A binder to this site on a bacterial DUF4160 domain-containing protein faced a surface of mixed chemistry. Aliphatic side chains lay beside lysine and arginine on a helical stretch, and the flanking loops presented both polar and nonpolar groups. Covering such a surface means displacing water from groups that differ greatly in how readily they give it up. Single changes to a nanobody (VHH) were examined against this site, each made on the best design up to that point, termed the template. All structures and binding effects were a prediction model's estimates, presumably reasonable but never measured.

Target sequence: MPTISMFYGIIIRMLFMDTQQDHLPHLHVEYQGKRAVISIPEGNLLEGDLPAKKLRLVQAWVAIHEDELMADWALAVNGEPVFPIDPLR

Starting nanobody sequence: EVQLVESGGGLVQPGRSLTLSCAASGFDVEDNIMGWYRQAPGKQRELVAAIVEEFSDYADSVKGRFTISRDNAKNSIYLQMNSLRPEDTALYYCARFALVNGILEKVWGQGTQVTVSS

Co-folded model of the target and the binder:
């Protein structure tokens, strides 16, 4: 599962071959053993949880990088490698 | 009861600066994701800057020219816009992102017009 960004202990991965059960574009997010699934481009919390402050960081990052995230998702759907996206600064 | 009131827009010459203000009520800006959107005529509304906790980030088109900041005591956010260009002409909206039942909802105000013209 490719990691597309990391910041402040948060790992963001895009899973593109074997997990799109509901056809919604999404991210897998991990922080200290907690996991969440976040929709893109909307930033909705679809599954799991994170500490509130960490969730806010992810959602802000998604909002800033919507176009890059959707471009990566299109690559993933076509079976192509995705590229990293700049971390939240 | 949630309100966002933008101000500070105006007509400016290219290369000049403006500061936009957004006064918030009904919630605390420090506990929320806050941002500035802009919408140029005939275009979709786009996020230009966001502030969350102690971090901020920017759209590539404004990076290095615009700075978002927050004043928790005044419950306000600001957008310092430097080196303004004609393509920055837009209606600028202050926005709050709130998580409601798993959905990240955006609430924004009426906007303040920025026009950059010689």
């Amino acid at each position: 599962m490719p990691t597309i960004s990391m910041f402040y202990g948060i790992i963001i991965r895009m899973l593109f071959m074997d997990t799109q059960q509901d056809h919604l574009p999404h991210l897998h997010v991990e922080y200290q053993g907690k996991r969440a699934v976040i929709s893109i481009p909307e930033g909705n919390l679809l599954e799991g949880d994170l500490p509130a402050k960490k969730l806010r960081l992810v959602q802000a990052w998604v909002a800033i990088h919507e176009d890059e995230l959707m471009a990566d998702w299109a690559l993933a759907v076509n079976g192509e490698p995705v590229f990293p996206i700049d971390p939240l600064r | 009861e949630v309100q966002l009131v933008e101000s500070g827009g105006g007509l400016v010459q290219p290369g000049r600066s403006l500061t936009l203000s957004c006064a918030a009520s009904g919630f605390d800006v420090e506990d929320n994701i806050m941002g500035w959107y802009r919408q140029a005529p005939g275009k979709q509304r786009e996020l230009v800057a966001a502030i969350v906790e102690e971090f901020s980030d920017y759209a590539d088109s404004v990076k290095g020219r615009f700075t978002i900041s927050r004043d928790n005591a005044k419950n306000s956010i600001y957008l310092q816009m430097n080196s303004l260009r004609p393509e920055d002409t837009a209606l600028y909206y202050c926005a709050r992102f709130a998580l409601v039942n798993g959905i990240l909802e955006k609430v924004w105000g009426q906007g303040t017009q920025v026009t950059v013209s010689s």

Residues were numbered sequentially along each chain, not by an antibody convention.

The first variant, V52L, lengthened a CDR2 valine that rested against target R56, L57 and A60. Introducing it sharply lowered the predicted affinity, and the binder could no longer be placed reliably on the target. The valine probably filled a shallow space on the helix that left little room for another carbon.

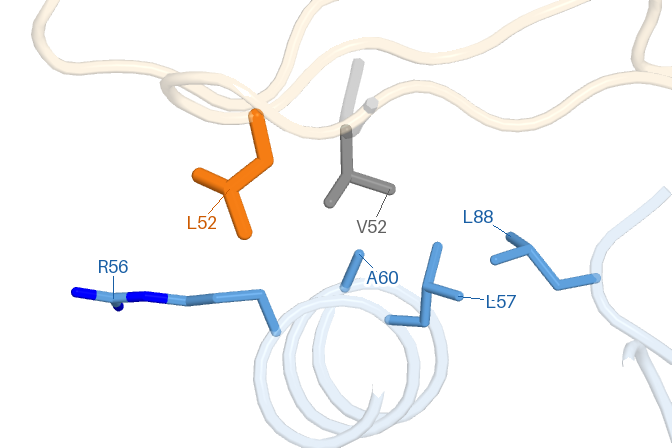
Binder change V52L with target R56, L57, A60 and L88, showing the old side chain in gray, the new one in orange and target residues in blue. The close-ups each come from a single predicted structure, whose polar contacts are dashed; the text goes by what most predictions agree on, which may be fewer bonds.

I33V shortened a CDR1 isoleucine that lay against target R56, Q59 and A60. The change was predicted to be roughly neutral for binding and was not adopted. Valine still reached R56 and A60 but not Q59, suggesting that the Q59 contact contributed little from this position.

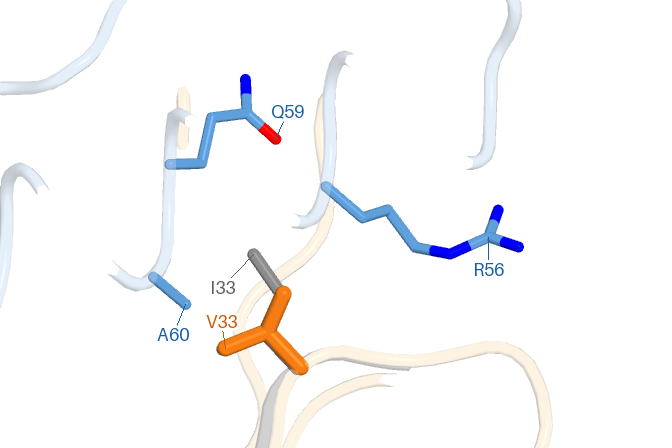
Binder change I33V with target R56, Q59 and A60.

E53S replaced a CDR2 glutamate that contacted target K53 and L57 and formed a salt bridge with target R56. This variant was modelled as a far weaker binder than the template, with no dependable bound arrangement. Serine, short and uncharged, presumably could neither pair with the arginine nor reach its neighbours.

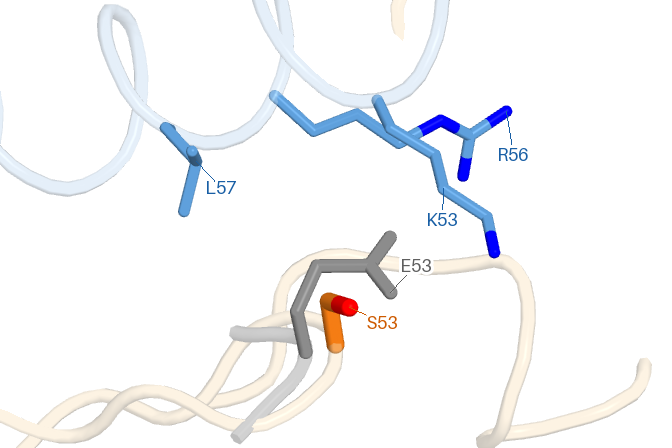
Binder change E53S with target K53, R56 and L57.

E53R reversed the charge of the same glutamate, the partner of target R56. It was expected to weaken binding greatly. No trustworthy contacts could be assigned, but a positive side chain beside target K53 and R56 would probably have turned attraction into repulsion.

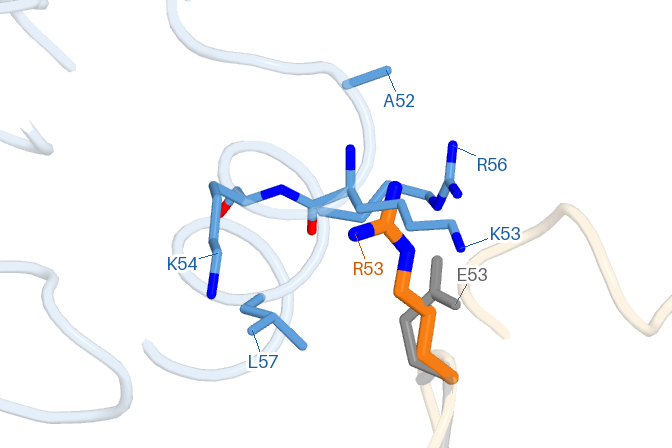
Variant E53R superposed on the template pose, with target A52, K53, K54, R56 and L57.

S56T added a methyl group to a CDR2 serine that only grazed target R89. In the prediction, it rendered the binder far less potent than the template and left the docking uncertain. So slight a contact did not explain the loss, which may have arisen from an effect on the shape of CDR2.

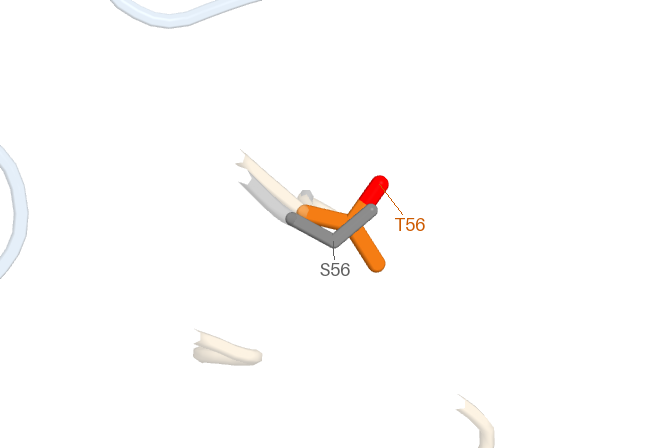
Binder change S56T, with no target residue near enough to be drawn.

S56Y placed an aromatic ring at that serine, on the fringe of the interface near target R89. The substitution greatly lowered the computed affinity, and no well-defined complex emerged. As with threonine, keeping a hydroxyl group was not enough to stand in for serine.

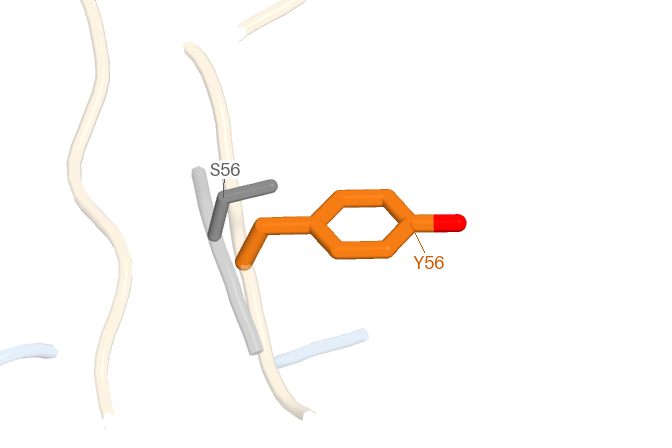
Binder change S56Y, with no target residue within drawing range.

E53W exchanged the glutamate that paired with target R56 for a large, neutral indole. Applied to this binder, it was predicted to be highly detrimental, and the binding mode was unresolved. Small, cationic and aromatic replacements had now all fared poorly, pointing to the negative charge as the likely requirement.

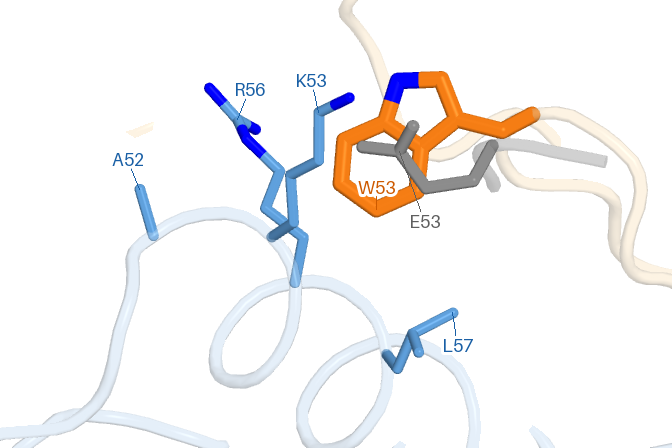
Binder change E53W with target A52, K53, R56 and L57.

V52D put a carboxylate in place of the valine seated on target R56, L57 and A60. The variant was computed to be a much weaker binder, without a credible position on the target. Despite the nearby arginine, burying a charge against leucine and alanine was probably costly. Together with V52L, this suggested a need for both compactness and nonpolar character.

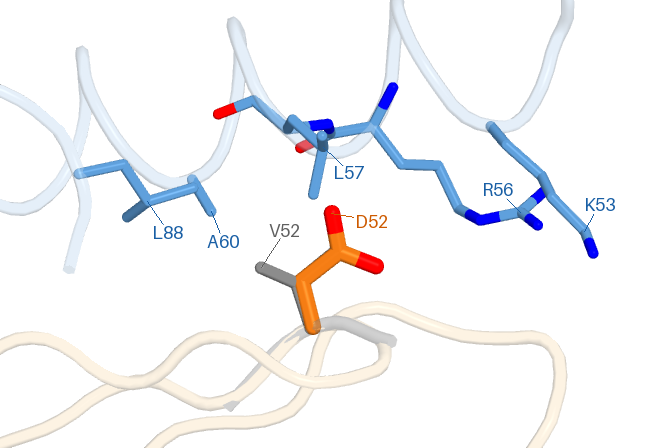
Variant V52D superposed on the template pose, with target K53, R56, L57, A60 and L88.

L99I moved the branch point of a CDR3 leucine that lightly brushed target L45, L55 and Q59. The change was expected to weaken binding, and the resulting complex was too uncertain to interpret. The marginal contacts offered little explanation, although branching closer to the backbone may have disturbed the loop.

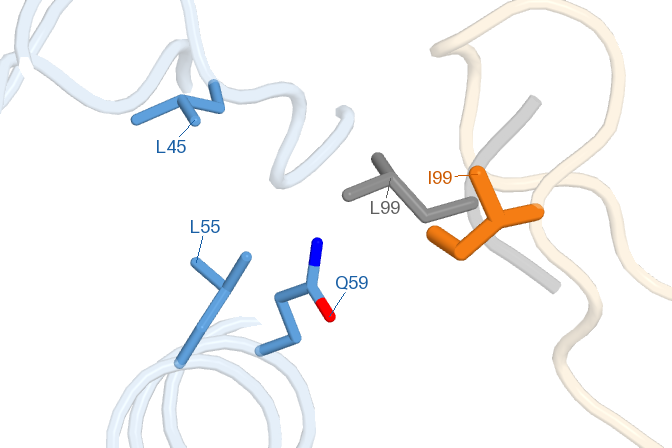
Binder change L99I with target L45, L55 and Q59.

L104Y enlarged a CDR3 leucine that sat against target G43 and Q59 and hydrogen-bonded through its backbone to target N44. As modelled, it made the binder far less potent, and the tyrosine's contacts could not be established. The longer, rigid ring may not have fitted between the target's loop and helix.

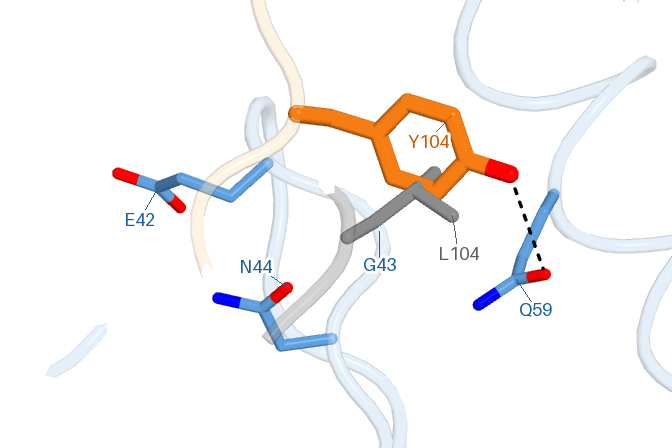
Binder change L104Y with target E42, G43, N44 and Q59.

S56D introduced a negative charge at the serine that skimmed target R89. This lowered the predicted affinity, though less severely than threonine or tyrosine had. The bound geometry was unreliable, so there was no evidence that the aspartate paired with the arginine.

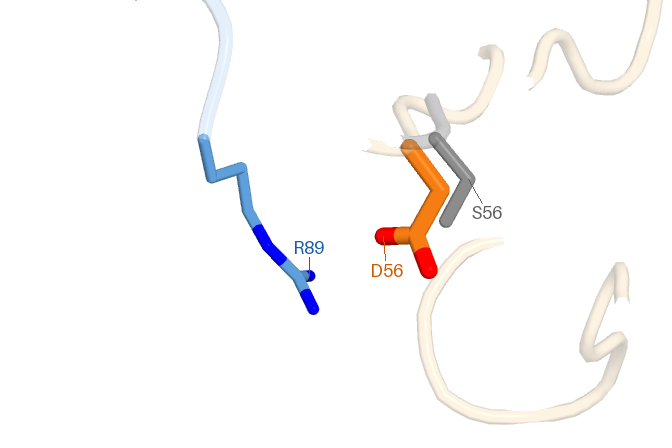
Binder change S56D with target R89.

S56W installed the largest side chain at the same serine, whose contact with target R89 was marginal. It was predicted to be detrimental to binding and again gave no settled placement. Because tryptophan cost less than threonine, bulk alone did not account for the pattern. A local structural preference for serine remained plausible, and the starting design remained the template.

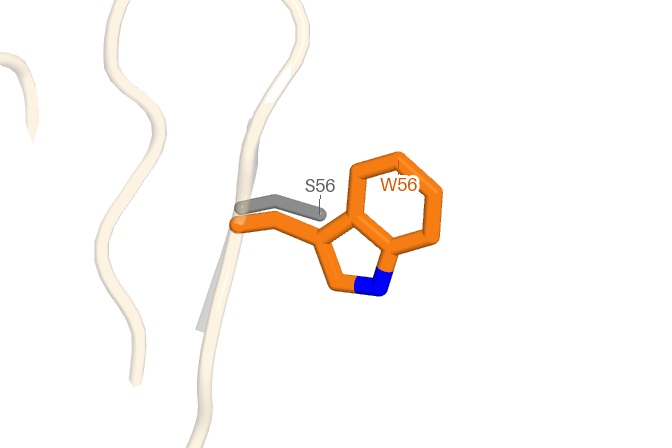
Binder change S56W, with no target residue close enough to appear.

G102N gave a side chain to a CDR3 glycine that shared a backbone-to-backbone hydrogen bond with target L45. This variant was modelled as a far stronger binder and became the template. Asparagine preserved the hydrogen bond and also lay against L45. The gain probably came from covering more of that leucine while the main chains stayed paired.

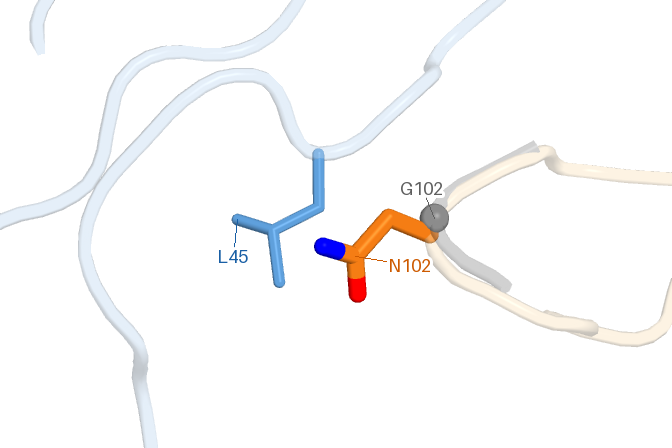
Binder change G102N with target L45.

N32Y, made on the template carrying G102N, replaced a CDR1 asparagine in glancing contact with target R56. It was expected to improve binding and was carried forward. The tyrosine also made only slight contact with R56, so the contacts did not explain the gain. An aromatic ring can interact favorably with arginine or steady a loop, but neither effect was established here.

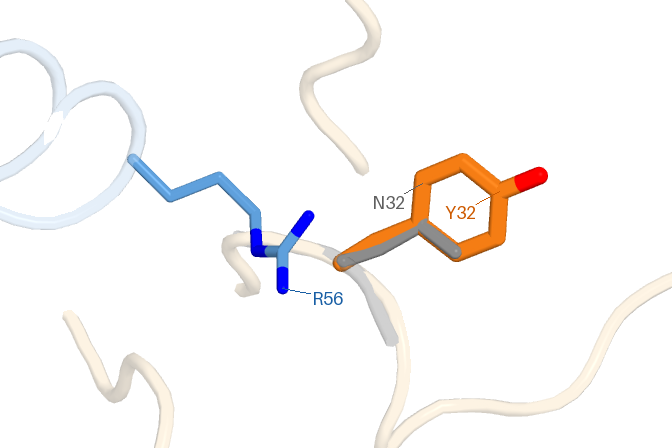
Binder change N32Y with target R56.

Y32E converted that tyrosine, at the edge of target R56, to glutamate. The prediction left the binder far less potent than the template, and tyrosine was retained. Glutamate made no persistent contact with the target despite its complementary charge. It may have favored solvent, or been repelled by binder E53, which already engaged that arginine.

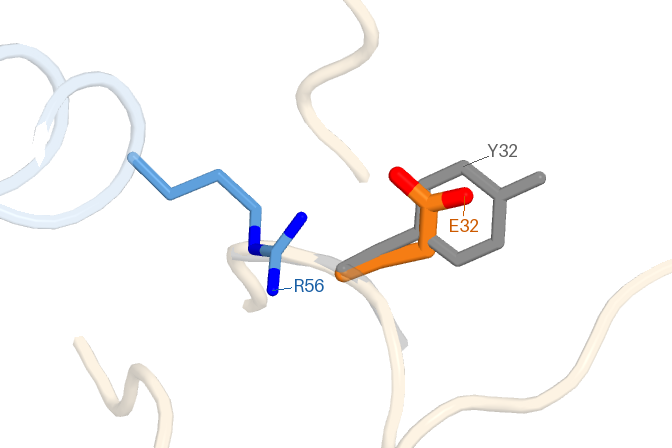
Binder change Y32E with target R56.

L104T substituted a small polar residue for the leucine that covered target G43 and Q59. Introducing it greatly lowered the computed affinity. Threonine kept the backbone hydrogen bond to target N44 and added hydrogen bonds to the backbone of target E42 and G43, as well as to N44 and Q59. Elsewhere, a salt bridge between binder E54 and target K53 was lost. The new bonds probably did little more than replace bonds to water, and so failed to repay the loss of leucine's nonpolar fit.

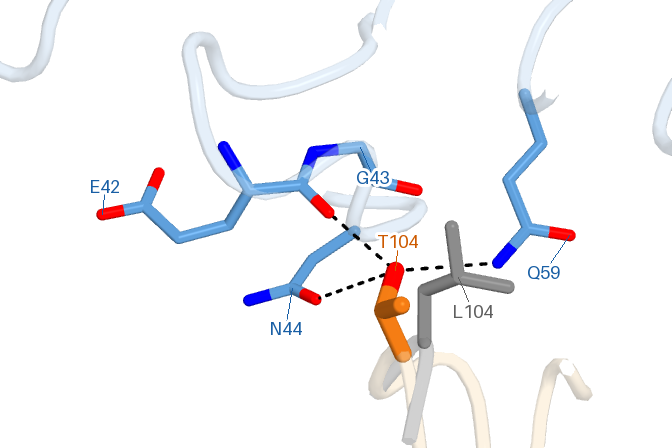
Binder change L104T with target E42, G43, N44 and Q59.

D57L removed the charge from a CDR2 aspartate that lay against target I64 and L88 and hydrogen-bonded to target H65. The change was predicted to be beneficial and entered the template. Leucine gave up the hydrogen bond, kept I64 and L88, and additionally reached target A60. The contact of binder A50 with target I64 disappeared, as did the salt bridge from binder E54 to target K53. Matching an aliphatic patch with an aliphatic side chain apparently outweighed these losses, which also suggested that the E54 bridge was dispensable.

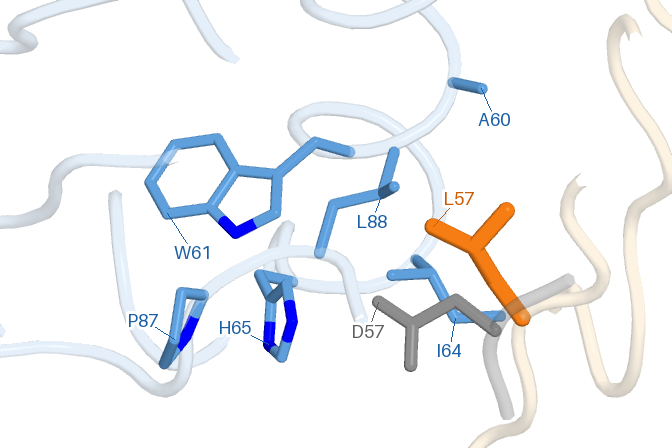
Binder change D57L with target A60, W61, I64, H65, P87 and L88.

I33Y placed a phenol ring where the CDR1 isoleucine met target R56, Q59 and A60. The variant was computed to be a far weaker binder than the template, and its orientation on the target was uncertain. Since the smaller valine had been tolerated, the ring probably exceeded the space available against the helix.

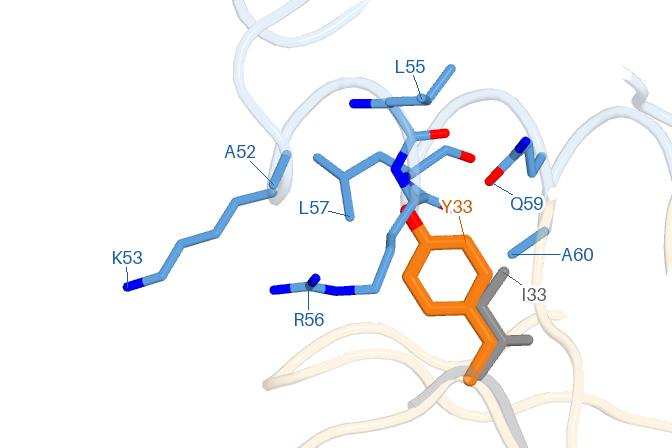
Variant I33Y superposed on the template pose, with target residues including R56, Q59 and A60.

N102L exchanged the CDR3 asparagine that contacted target L45 for a nonpolar residue of similar size. It was expected to leave binding about as it was, and the template kept asparagine. Leucine reproduced both the backbone hydrogen bond and the packing against L45. The advantage over glycine therefore seemed to lie in having a side chain of this size, with no particular need for an amide.

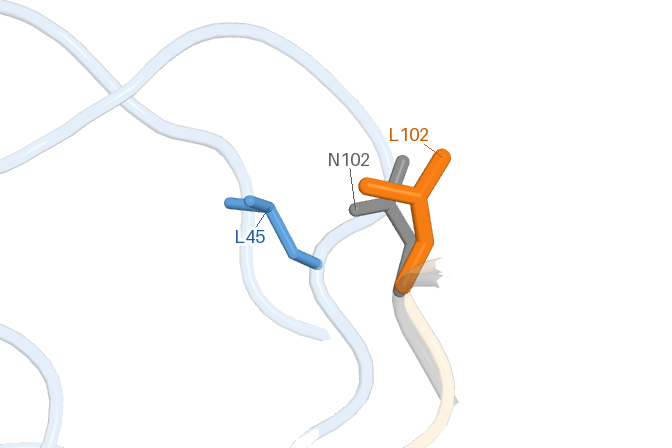
Binder change N102L with target L45.

The best design overall was N32Y+D57L+G102N. It was predicted to bind far more strongly than the starting nanobody, and its interface was modelled with confidence.

Final nanobody sequence: EVQLVESGGGLVQPGRSLTLSCAASGFDVEDYIMGWYRQAPGKQRELVAAIVEEFSLYADSVKGRFTISRDNAKNSIYLQMNSLRPEDTALYYCARFALVNNILEKVWGQGTQVTVSS

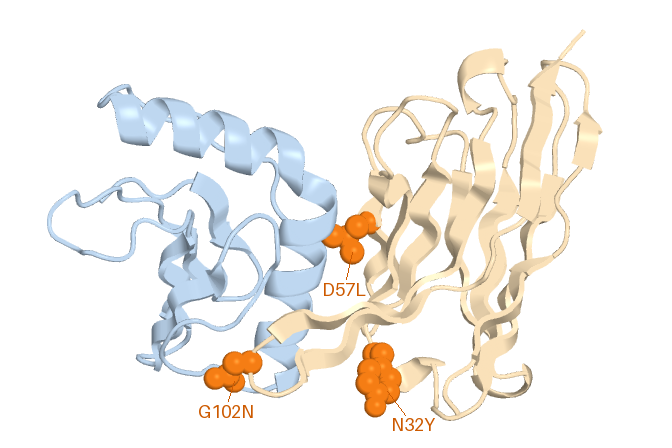
The whole final complex, with the target in pale blue, the binder in pale orange and the side chains of N32Y+D57L+G102N as orange spheres.

Taken together, the predictions favored closely fitted aliphatic side chains against the target helix. These were valine at binder position 52, isoleucine or valine at 33, and leucine at 57, all converging on target A60, with the leucine extending to target I64 and L88. They also favored glutamate at binder position 53, paired with target R56, and tyrosine at the peripheral position 32. Binder F55 covered target Y8, L57, L88 and R89, while binder L47 in the framework and F97 in CDR3 both met target A63, although none of these binder residues was varied.

Along the target loop from G43 to L45, the predictions favored backbone hydrogen bonds from CDR3 supported by side-chain packing. This meant asparagine or leucine at binder position 102 and leucine at 104, with the unvaried binder I103 resting on target N44. They disfavored extra bulk at binder positions 33, 52 and 104, loss of the negative charge at 53, and acidic residues at 32, 52 or 57, even where a target arginine was nearby. They also argued against trading the nonpolar fit at 104 for more hydrogen bonds, and against altering binder S56 or L99 on the assumption that light contact made them free to vary.